# Shaping a nanobody against a WYL domain protein

The target is a WYL domain-containing protein from Bacillaceae, possibly just one domain of it. The site is a stretch of beta strands and adjoining loops, where lysines and arginines mix with aromatic and hydrophobic side chains.

Target sequence: MVKQLEKARKEKRPIEIIYVKKDNAVSQRTILVYGVTDTYIKAYCLKKKQPRIFKLDSILAASFVKKTYPLYA

Starting nanobody: QVQLVESGGGLVQAGGSLRLSCAASGRIDDNFIMGWFRQAPGKEREFVAAILRFDGETYYADSVKGRFTISRDNAKNTVYLQMNSLKPEDTAVYYCAAGEIDDVDPYSERFYDYWGQGTQVTVSS

Backbone model:
């Protein structure tokens, strides 16, 4: 997973994540990763254009955005 | 289970400087963001600055960039706000805030779960 996130950061490609918060709330987010550390992922959420900081250990899955999102160049 | 106590507020002339401190106690660790918000009379509370405890990355409101500096001393569980080149529009109650880093937006007050009682800063012309 970390290798995918680092690749997304380097290539400036949107990546989709499944995230589980401390209260067990599950969400799906499309993000632009700008920082990868051992503990946290620093990103911008595309919907809000605001920075968001995620715990790396709370990311269940990551996948690159598919063709079904043609609005992303 | 985190308590925050601000200090350092007061009356200062325009162009002057103040340093605010926020001492944290309770269960606080590197997994926290700490920051400052302010509220002028009759206005909504607004973001000022924040710092991540684990690596020291900082965030600033555009209105204070270049004039204010946030810093941390993790050994003392304290954050500081150095305020330089103060203007009358900086007059407000300044609140220290803290939140866990778990899908957090540093700029938005709704992501901060713990708040101090506030300290008054008054900048005279």
């Amino acid at each position: 997973m970390v290798k995918q996130l680092e690749k997304a950061r380097k290539e400036k490609r949107p990546i989709e994540i499944i995230y589980v918060k401390k209260d067990n709330a599950v969400s799906q987010r499309t993000i632009l990763v700008y920082g990868v550390t051992d503990t946290y992922i620093k990103a911008y959420c595309l919907k809000k254009k605001q920075p968001r900081i995620f715990k790396l250990d709370s990311i269940l899955a990551a996948s690159f955005v598919k063709k079904t999102y043609p609005l992303y160049a | 289970q985190v308590q925050l106590v601000e200090s350092g507020g007061g009356l200062v002339q325009a162009g002057g400087s103040l340093r605010l401190s926020c001492a944290a106690s309770g269960r606080i660790d590197d997994n926290f963001i700490m920051g400052w918000f302010r509220q002028a009379p009759g206005k909504e509370r607004e973001f000022v600055a924040a710092i991540l405890r684990f690596d020291g990355e900082t965030y600033y409101a555009d209105s204070v960039k270049g004039r204010f500096t946030i810093s941390r001393d993790n050994a003392k569980n304290t954050v500081y706000l150095q305020m330089n080149s103060l203007k009358p529009e900086d007059t407000a109650v300044y609140y220290c805030a803290a939140g866990e880093i778990d899908d957090v937006d540093p700029y938005s007050e709704r992501f901060y779960d713990y708040w101090g009682q506030g300290t008054q800063v008054t900048v005279s012309s």

Residues are numbered sequentially along each chain, not by an antibody scheme. Of the binder's loops, CDR1 and CDR2 sit near target Tyr40, while CDR3 runs along target Gln50 to Phe54 and reaches Tyr19 to Lys22.

All structures and outcomes here are computed, not measured in a lab. Each trial mutates the best design so far, called the baseline.

## CDR3 along the target strand

What does changing the binder's aspartate 103 to tyrosine do to binding strength? Predicted strength falls sharply. Asp103 forms salt bridges with target Arg29 and Arg52, lies against Tyr19, Lys21 and Phe54, and pairs its backbone with Ile53. The variant has no reliable placement, probably because a bulky, neutral ring cannot replace a carboxylate between arginines.

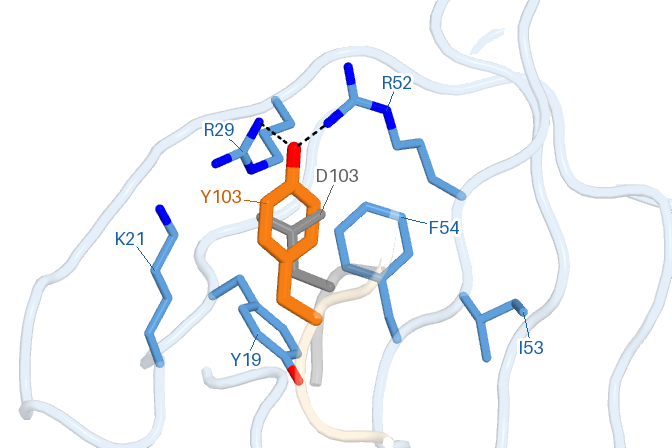
Aspartate 103 (gray) to tyrosine (orange), with target residues including Arg29, Arg52 and Ile53 in blue. The close-ups each come from a single predicted structure, whose polar contacts are dashed; some don't hold up in repeat predictions, and the text doesn't count them.

Does the aspartate 105 to asparagine variant bind less or more avidly than the baseline? More avidly, by prediction, and it becomes the baseline. Binder Asp105 merely rests against target Gln50, whereas asparagine hydrogen-bonds to it. An amide can donate hydrogen bonds as well as accept them, which may suit this neutral partner.

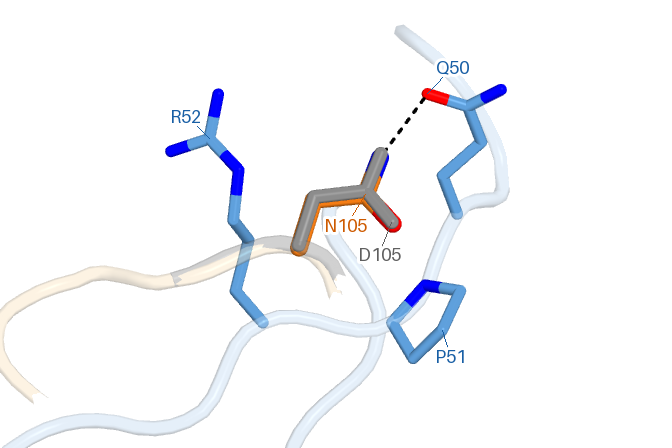
Aspartate 105 to asparagine, beside target Gln50, Pro51 and Arg52.

## CDR2 and the neighboring loops

Is binding better after leucine 52 to arginine, or not? No, it is predicted to be far worse. Binder Leu52 only grazes target Lys42, and with arginine the complex has no dependable arrangement. A long, positive side chain is plausibly unwelcome so near a lysine.

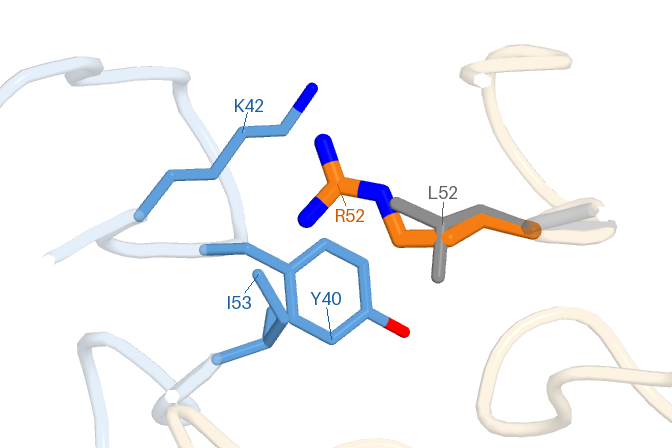
Leucine 52 to arginine, overlaid on the earlier design's pose, with target Tyr40, Lys42 and Ile53.

Say we combine aspartate 55 to tryptophan, valine 104 to glutamine and proline 106 to aspartate: gain, loss or no real change? A large predicted loss, with no convincing bound structure. In the baseline, binder Asp55 forms a salt bridge with target Lys42, Val104 meets target Ile53 through packing and backbone hydrogen bonding, and Pro106 rests on target Pro51. Disturbing any of these could be responsible.

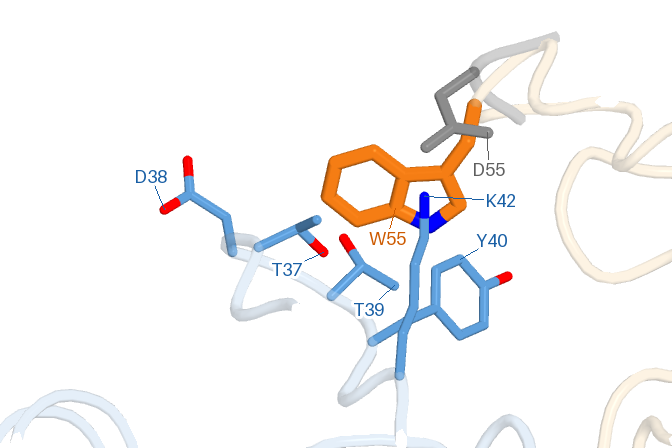
Aspartate 55 to tryptophan, overlaid on the earlier design's pose, near target Thr39, Tyr40 and Lys42.

How does leucine 52 to isoleucine affect binding strength? Computed strength is essentially unaffected, so the baseline keeps leucine. The binder trades a glancing touch on target Lys42 for packing against Ile53. Size and hydrophobicity are preserved, and the new contact brings no evident benefit.

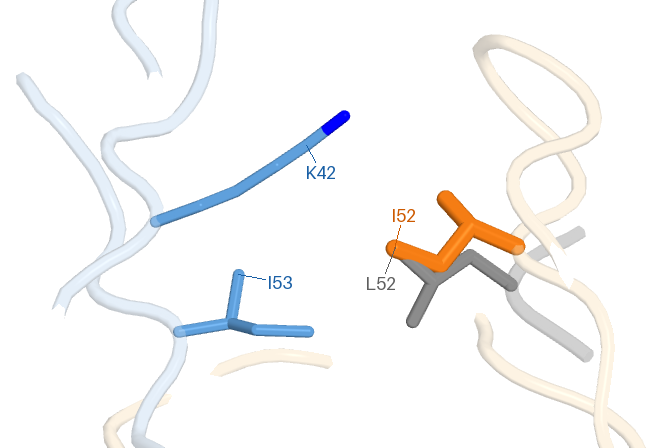
Leucine 52 to isoleucine, with target Lys42 and Ile53.

## Position 30 in CDR1, and the length of CDR3

With aspartate 30 to tyrosine, proline 106 to threonine and tyrosine 107 to glutamine, does the binder hold on less or more avidly? Far less avidly, the prediction says, and its position becomes uncertain. Binder Asp30 hardly reaches target Tyr40, but Pro106 and Tyr107 lie against target Pro51. Replacing those rings with polar side chains is a likely cause, though the mutations are not tested separately.

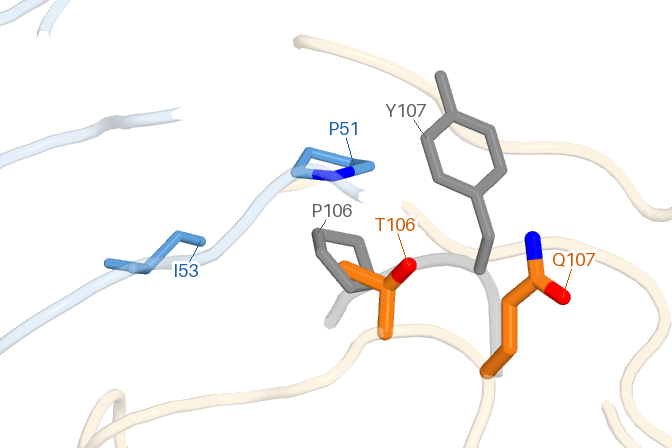
Proline 106 to threonine and tyrosine 107 to glutamine, with target Pro51 and Ile53.

Does aspartate 30 to serine improve binding? No, predicted binding is about the same, and the mutation is not kept. Either side chain only brushes target Tyr40, suggesting that the binder's charge here matters little.

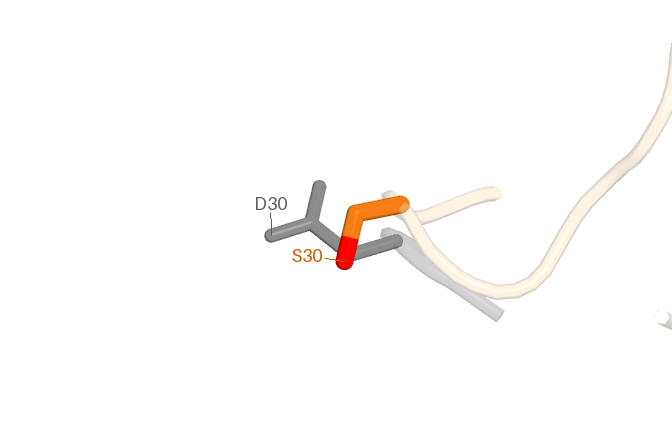
Aspartate 30 to serine, with no target residue close enough to draw.

Suppose we try aspartate 103 to tyrosine again, now alongside Asn105: gain, loss or neither? A large loss in modelled binding, again without a credible pose. Binder Asp103 still bridges target Arg29 and Arg52 in this baseline, and Asn105 apparently cannot compensate for removing that charge.

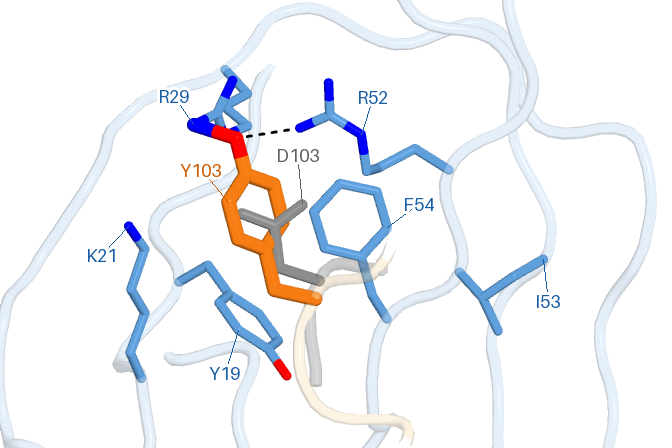
Aspartate 103 to tyrosine, among target Tyr19, Arg29, Arg52 and Phe54.

What is the joint impact of isoleucine 101 to leucine, tyrosine 107 to phenylalanine and phenylalanine 111 to serine? Expected binding strength decreases. Binder Leu101 preserves the packing on target Tyr40 and Ile53, and Phe107 still meets target Pro51. Ser111, however, loses the contact that phenylalanine makes with target Arg52. That makes it the natural suspect, without clearing the other mutations.

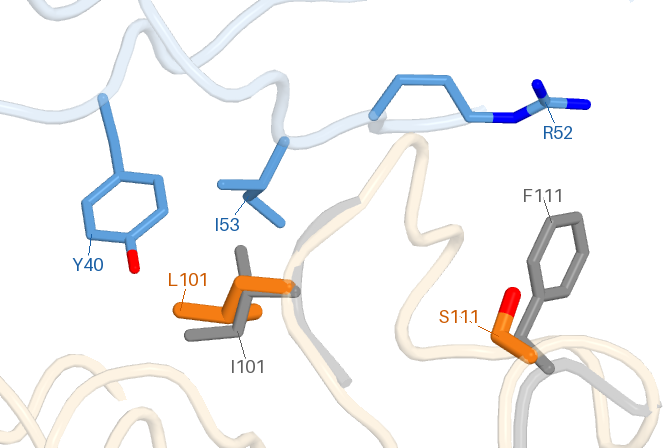
Isoleucine 101 to leucine and phenylalanine 111 to serine, with target Tyr40, Arg52 and Ile53.

Is binding less or more avid with aspartate 30 to alanine, tyrosine 59 to lysine and asparagine 105 to glycine? Much less avid, as computed, and no trustworthy pose emerges. In the baseline, binder Asp30 skims target Tyr40, and Tyr59 skims target Tyr34 and Ile53, while Asn105 hydrogen-bonds to target Gln50. Glycine removes that amide and loosens the loop, and lysine adds positive charge near a basic surface. Either could hurt.

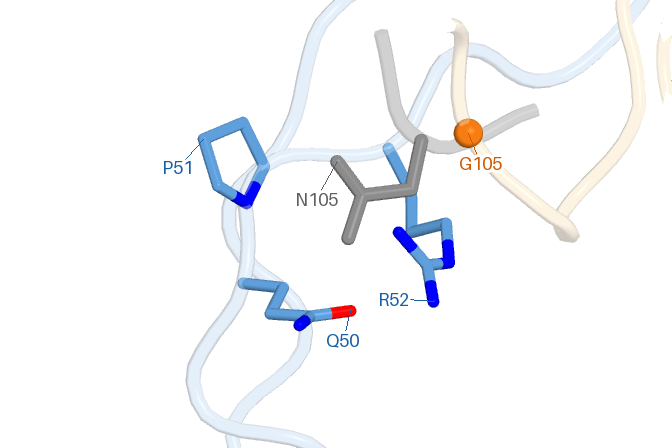
Asparagine 105 to glycine, beside target Gln50, Pro51 and Arg52.

Is binding better after aspartate 102 to isoleucine? No, it is predicted to be worse. Binder Asp102 hydrogen-bonds to target Tyr19 and the backbone of Lys22. Isoleucine instead leans on Lys22 and pairs its backbone with target Lys55.

The effects spread. Binder Asp103 gains a hydrogen bond to target Tyr19 but loses its links to Arg29 and the Ile53 backbone, and the salt bridge to target Lys22 passes from binder Glu100 to Asp113. Asp102 may therefore help position the whole loop.

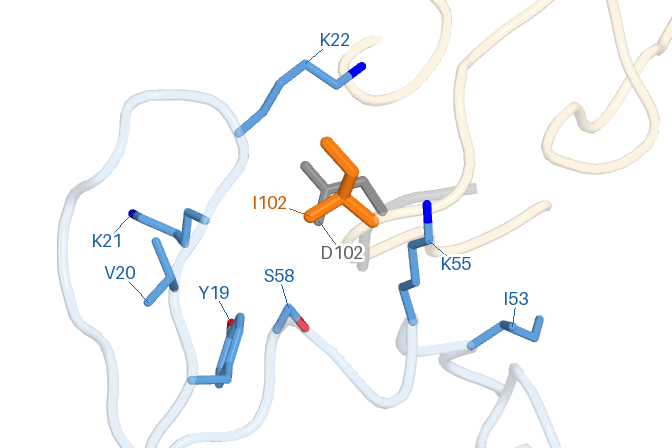
Aspartate 102 to isoleucine, with target Tyr19, Lys21, Lys22 and Lys55.

## Around target Tyr40

Say we introduce aspartate 30 to leucine, phenylalanine 54 to valine and serine 108 to aspartate: gain, loss or no real change? A predicted gain, and all three join the baseline. Binder Phe54 touches target Thr39 and Tyr40, while the smaller valine touches only Tyr40. Neither Leu30 nor Asp108 makes a lasting target contact.

Nearby, binder Leu52 and Asp55 settle against Tyr40, and Asp55 hydrogen-bonds to it, giving up its salt bridge with target Lys42. Binder Asn31 loses its hydrogen bond to Tyr40, and Ile101 leaves target Ile53. Repacking around Tyr40 may explain the gain, but no single mutation can take the credit.

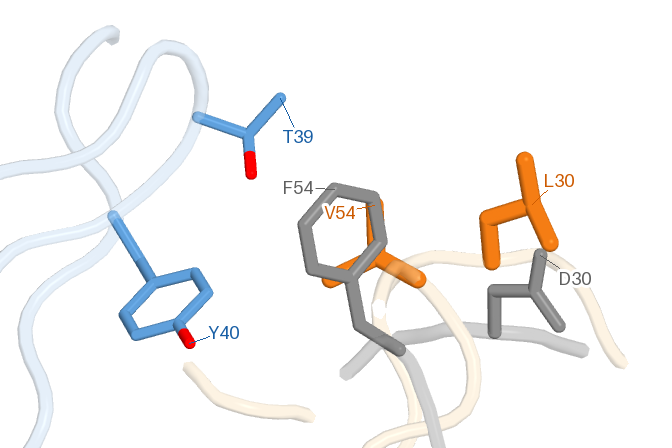
Phenylalanine 54 to valine and aspartate 30 to leucine, with target Thr39 and Tyr40.

What does leucine 52 to isoleucine do to binding strength in this setting? Predicted strength increases, and the mutation is carried forward. Binder Leu52 contacts target Tyr40 and Ile53; isoleucine keeps only Tyr40, while binder Ile101 returns to Ile53. The same swap was neutral earlier, so the value of its branched shape seems to depend on the neighbors.

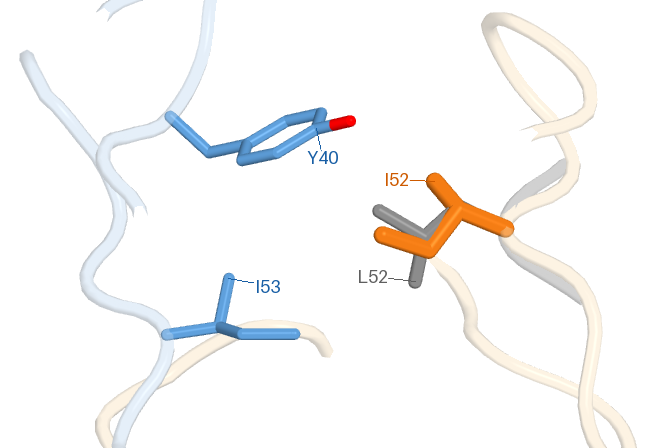
Leucine 52 to isoleucine, with target Tyr40 and Ile53.

## CDR3 near target Tyr19 and Lys22

Does the aspartate 102 to asparagine variant bind less or more avidly? Far less avidly, by prediction. The hydrogen bonds to target Tyr19 and the Lys22 backbone give way to bonding with the Val20 backbone. Binder Glu100 also loses its salt bridge to Lys22, and extra packing by binder Ile101 and Asp103 does not compensate. Since asparagine is nearly the same shape, the carboxylate itself appears to matter.

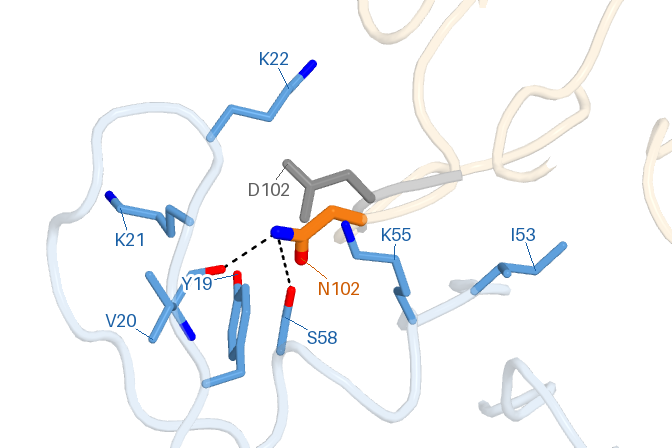
Aspartate 102 to asparagine, with target Tyr19, Val20, Lys21 and Lys22.

Is binding any better with aspartate 102 to phenylalanine? No, modelled binding is far worse. The ring lies against target Lys22 and Lys55, and its backbone pairs with Lys55, but aspartate's hydrogen bonds vanish and binder Asn31 loses touch with Lys55. As with isoleucine, hydrophobic contact seems a poor substitute for a small acid among these lysines.

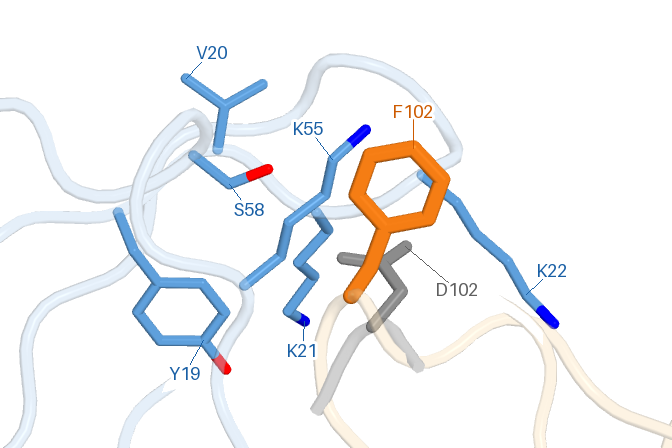
Aspartate 102 to phenylalanine, with target Tyr19, Lys22 and Lys55.

Suppose we change isoleucine 101 to arginine: gain, loss or neither? A large predicted loss. Binder Ile101 sits against target Ile53, whereas arginine finds no stable partner. Binder Phe32 picks up target Tyr40 and Ile53, but binder Asn31, Val54 and Glu100 lose packing on target Lys55, Tyr40 and Lys22, respectively. A long, charged side chain probably fits this hydrophobic patch badly.

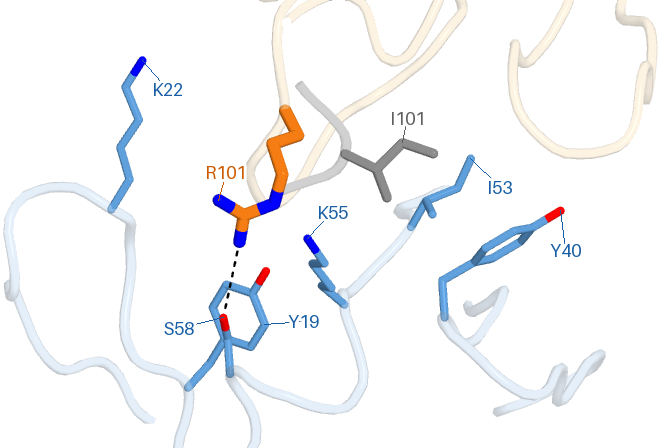
Isoleucine 101 to arginine, with target Lys22, Tyr40, Ile53 and Lys55.

## CDR3 over target Pro51 and Arg52

How does phenylalanine 111 to glutamate affect binding strength? Computed strength drops steeply, even though glutamate forms a salt bridge with target Arg52. Elsewhere, binder Asp103 gains a backbone hydrogen bond with Arg52 and takes over packing on target Tyr19 from Asp102. The original ring lies against Arg52, and aromatic rings pair well with arginine's flat, charged group. That packing may be worth more than a salt bridge competing with water.

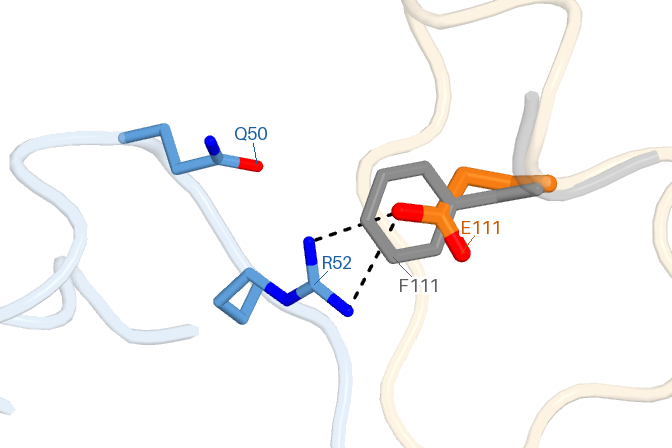
Phenylalanine 111 to glutamate, with target Gln50 and Arg52.

With asparagine 105 to histidine, proline 106 to methionine and tyrosine 107 to lysine, is binding less or more avid? Less avid, as predicted. In this baseline, binder Asn105 and Tyr107 rest on target Pro51, and Pro106 on target Ile53. Histidine keeps Pro51 and adds Gln50, and methionine keeps Ile53, but lysine makes no lasting contact. Binder Tyr59 also leaves Ile53, while Glu57, Ile101 and Asp103 gain packing. Losing the Tyr107 ring is a plausible cause, though it is not isolated.

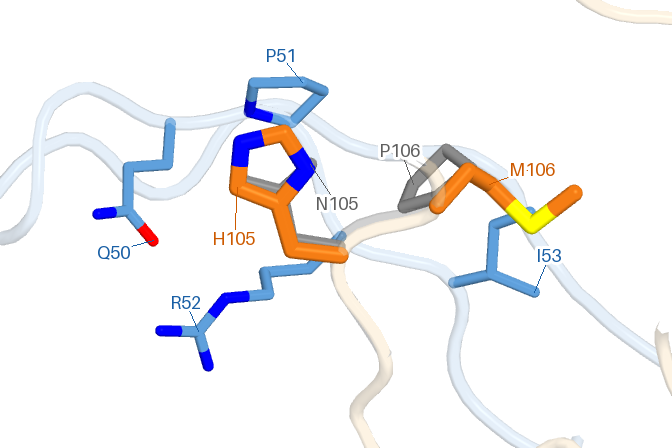
Asparagine 105 to histidine and proline 106 to methionine, with target Gln50, Pro51, Arg52 and Ile53.

## The whole interface

The best design carries aspartate 30 to leucine, leucine 52 to isoleucine, phenylalanine 54 to valine, aspartate 105 to asparagine and serine 108 to aspartate. It is predicted to bind far better than the starting nanobody, with a confidently modelled interface.

Final sequence: QVQLVESGGGLVQAGGSLRLSCAASGRIDLNFIMGWFRQAPGKEREFVAAIIRVDGETYYADSVKGRFTISRDNAKNTVYLQMNSLKPEDTAVYYCAAGEIDDVNPYDERFYDYWGQGTQVTVSS

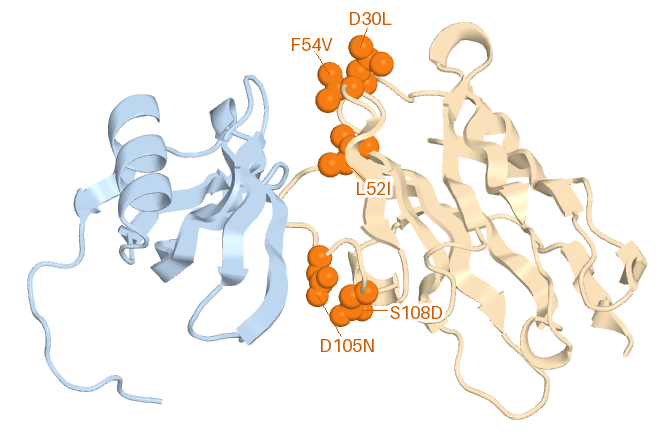
The final complex, with the target in pale blue, the binder in pale orange and the mutated side chains as orange spheres.

The predictions favor a CDR3 with small acids at positions 102 and 103. Asp102 hydrogen-bonds to target Tyr19 and the Lys22 backbone, while Asp103 bridges target Arg29 and Arg52 and joins binder Val104 in pairing with the target's Ile53 backbone. Around that core, they favor hydrophobic Ile101 on target Ile53, aromatic Phe111 on target Arg52 and a neutral amide at 105. Binder Pro106 and a ring at 107 also look worth keeping, although that evidence comes from combined mutations.

In CDR2, the favored design sets branched Ile52 and Val54, together with Asp55, against target Tyr40. The predictions argue against arginine at binder positions 52 and 101, against replacing either core aspartate, and against trading Phe111 for an acid. Basic as this surface is, negative charge appears to help only in particular places.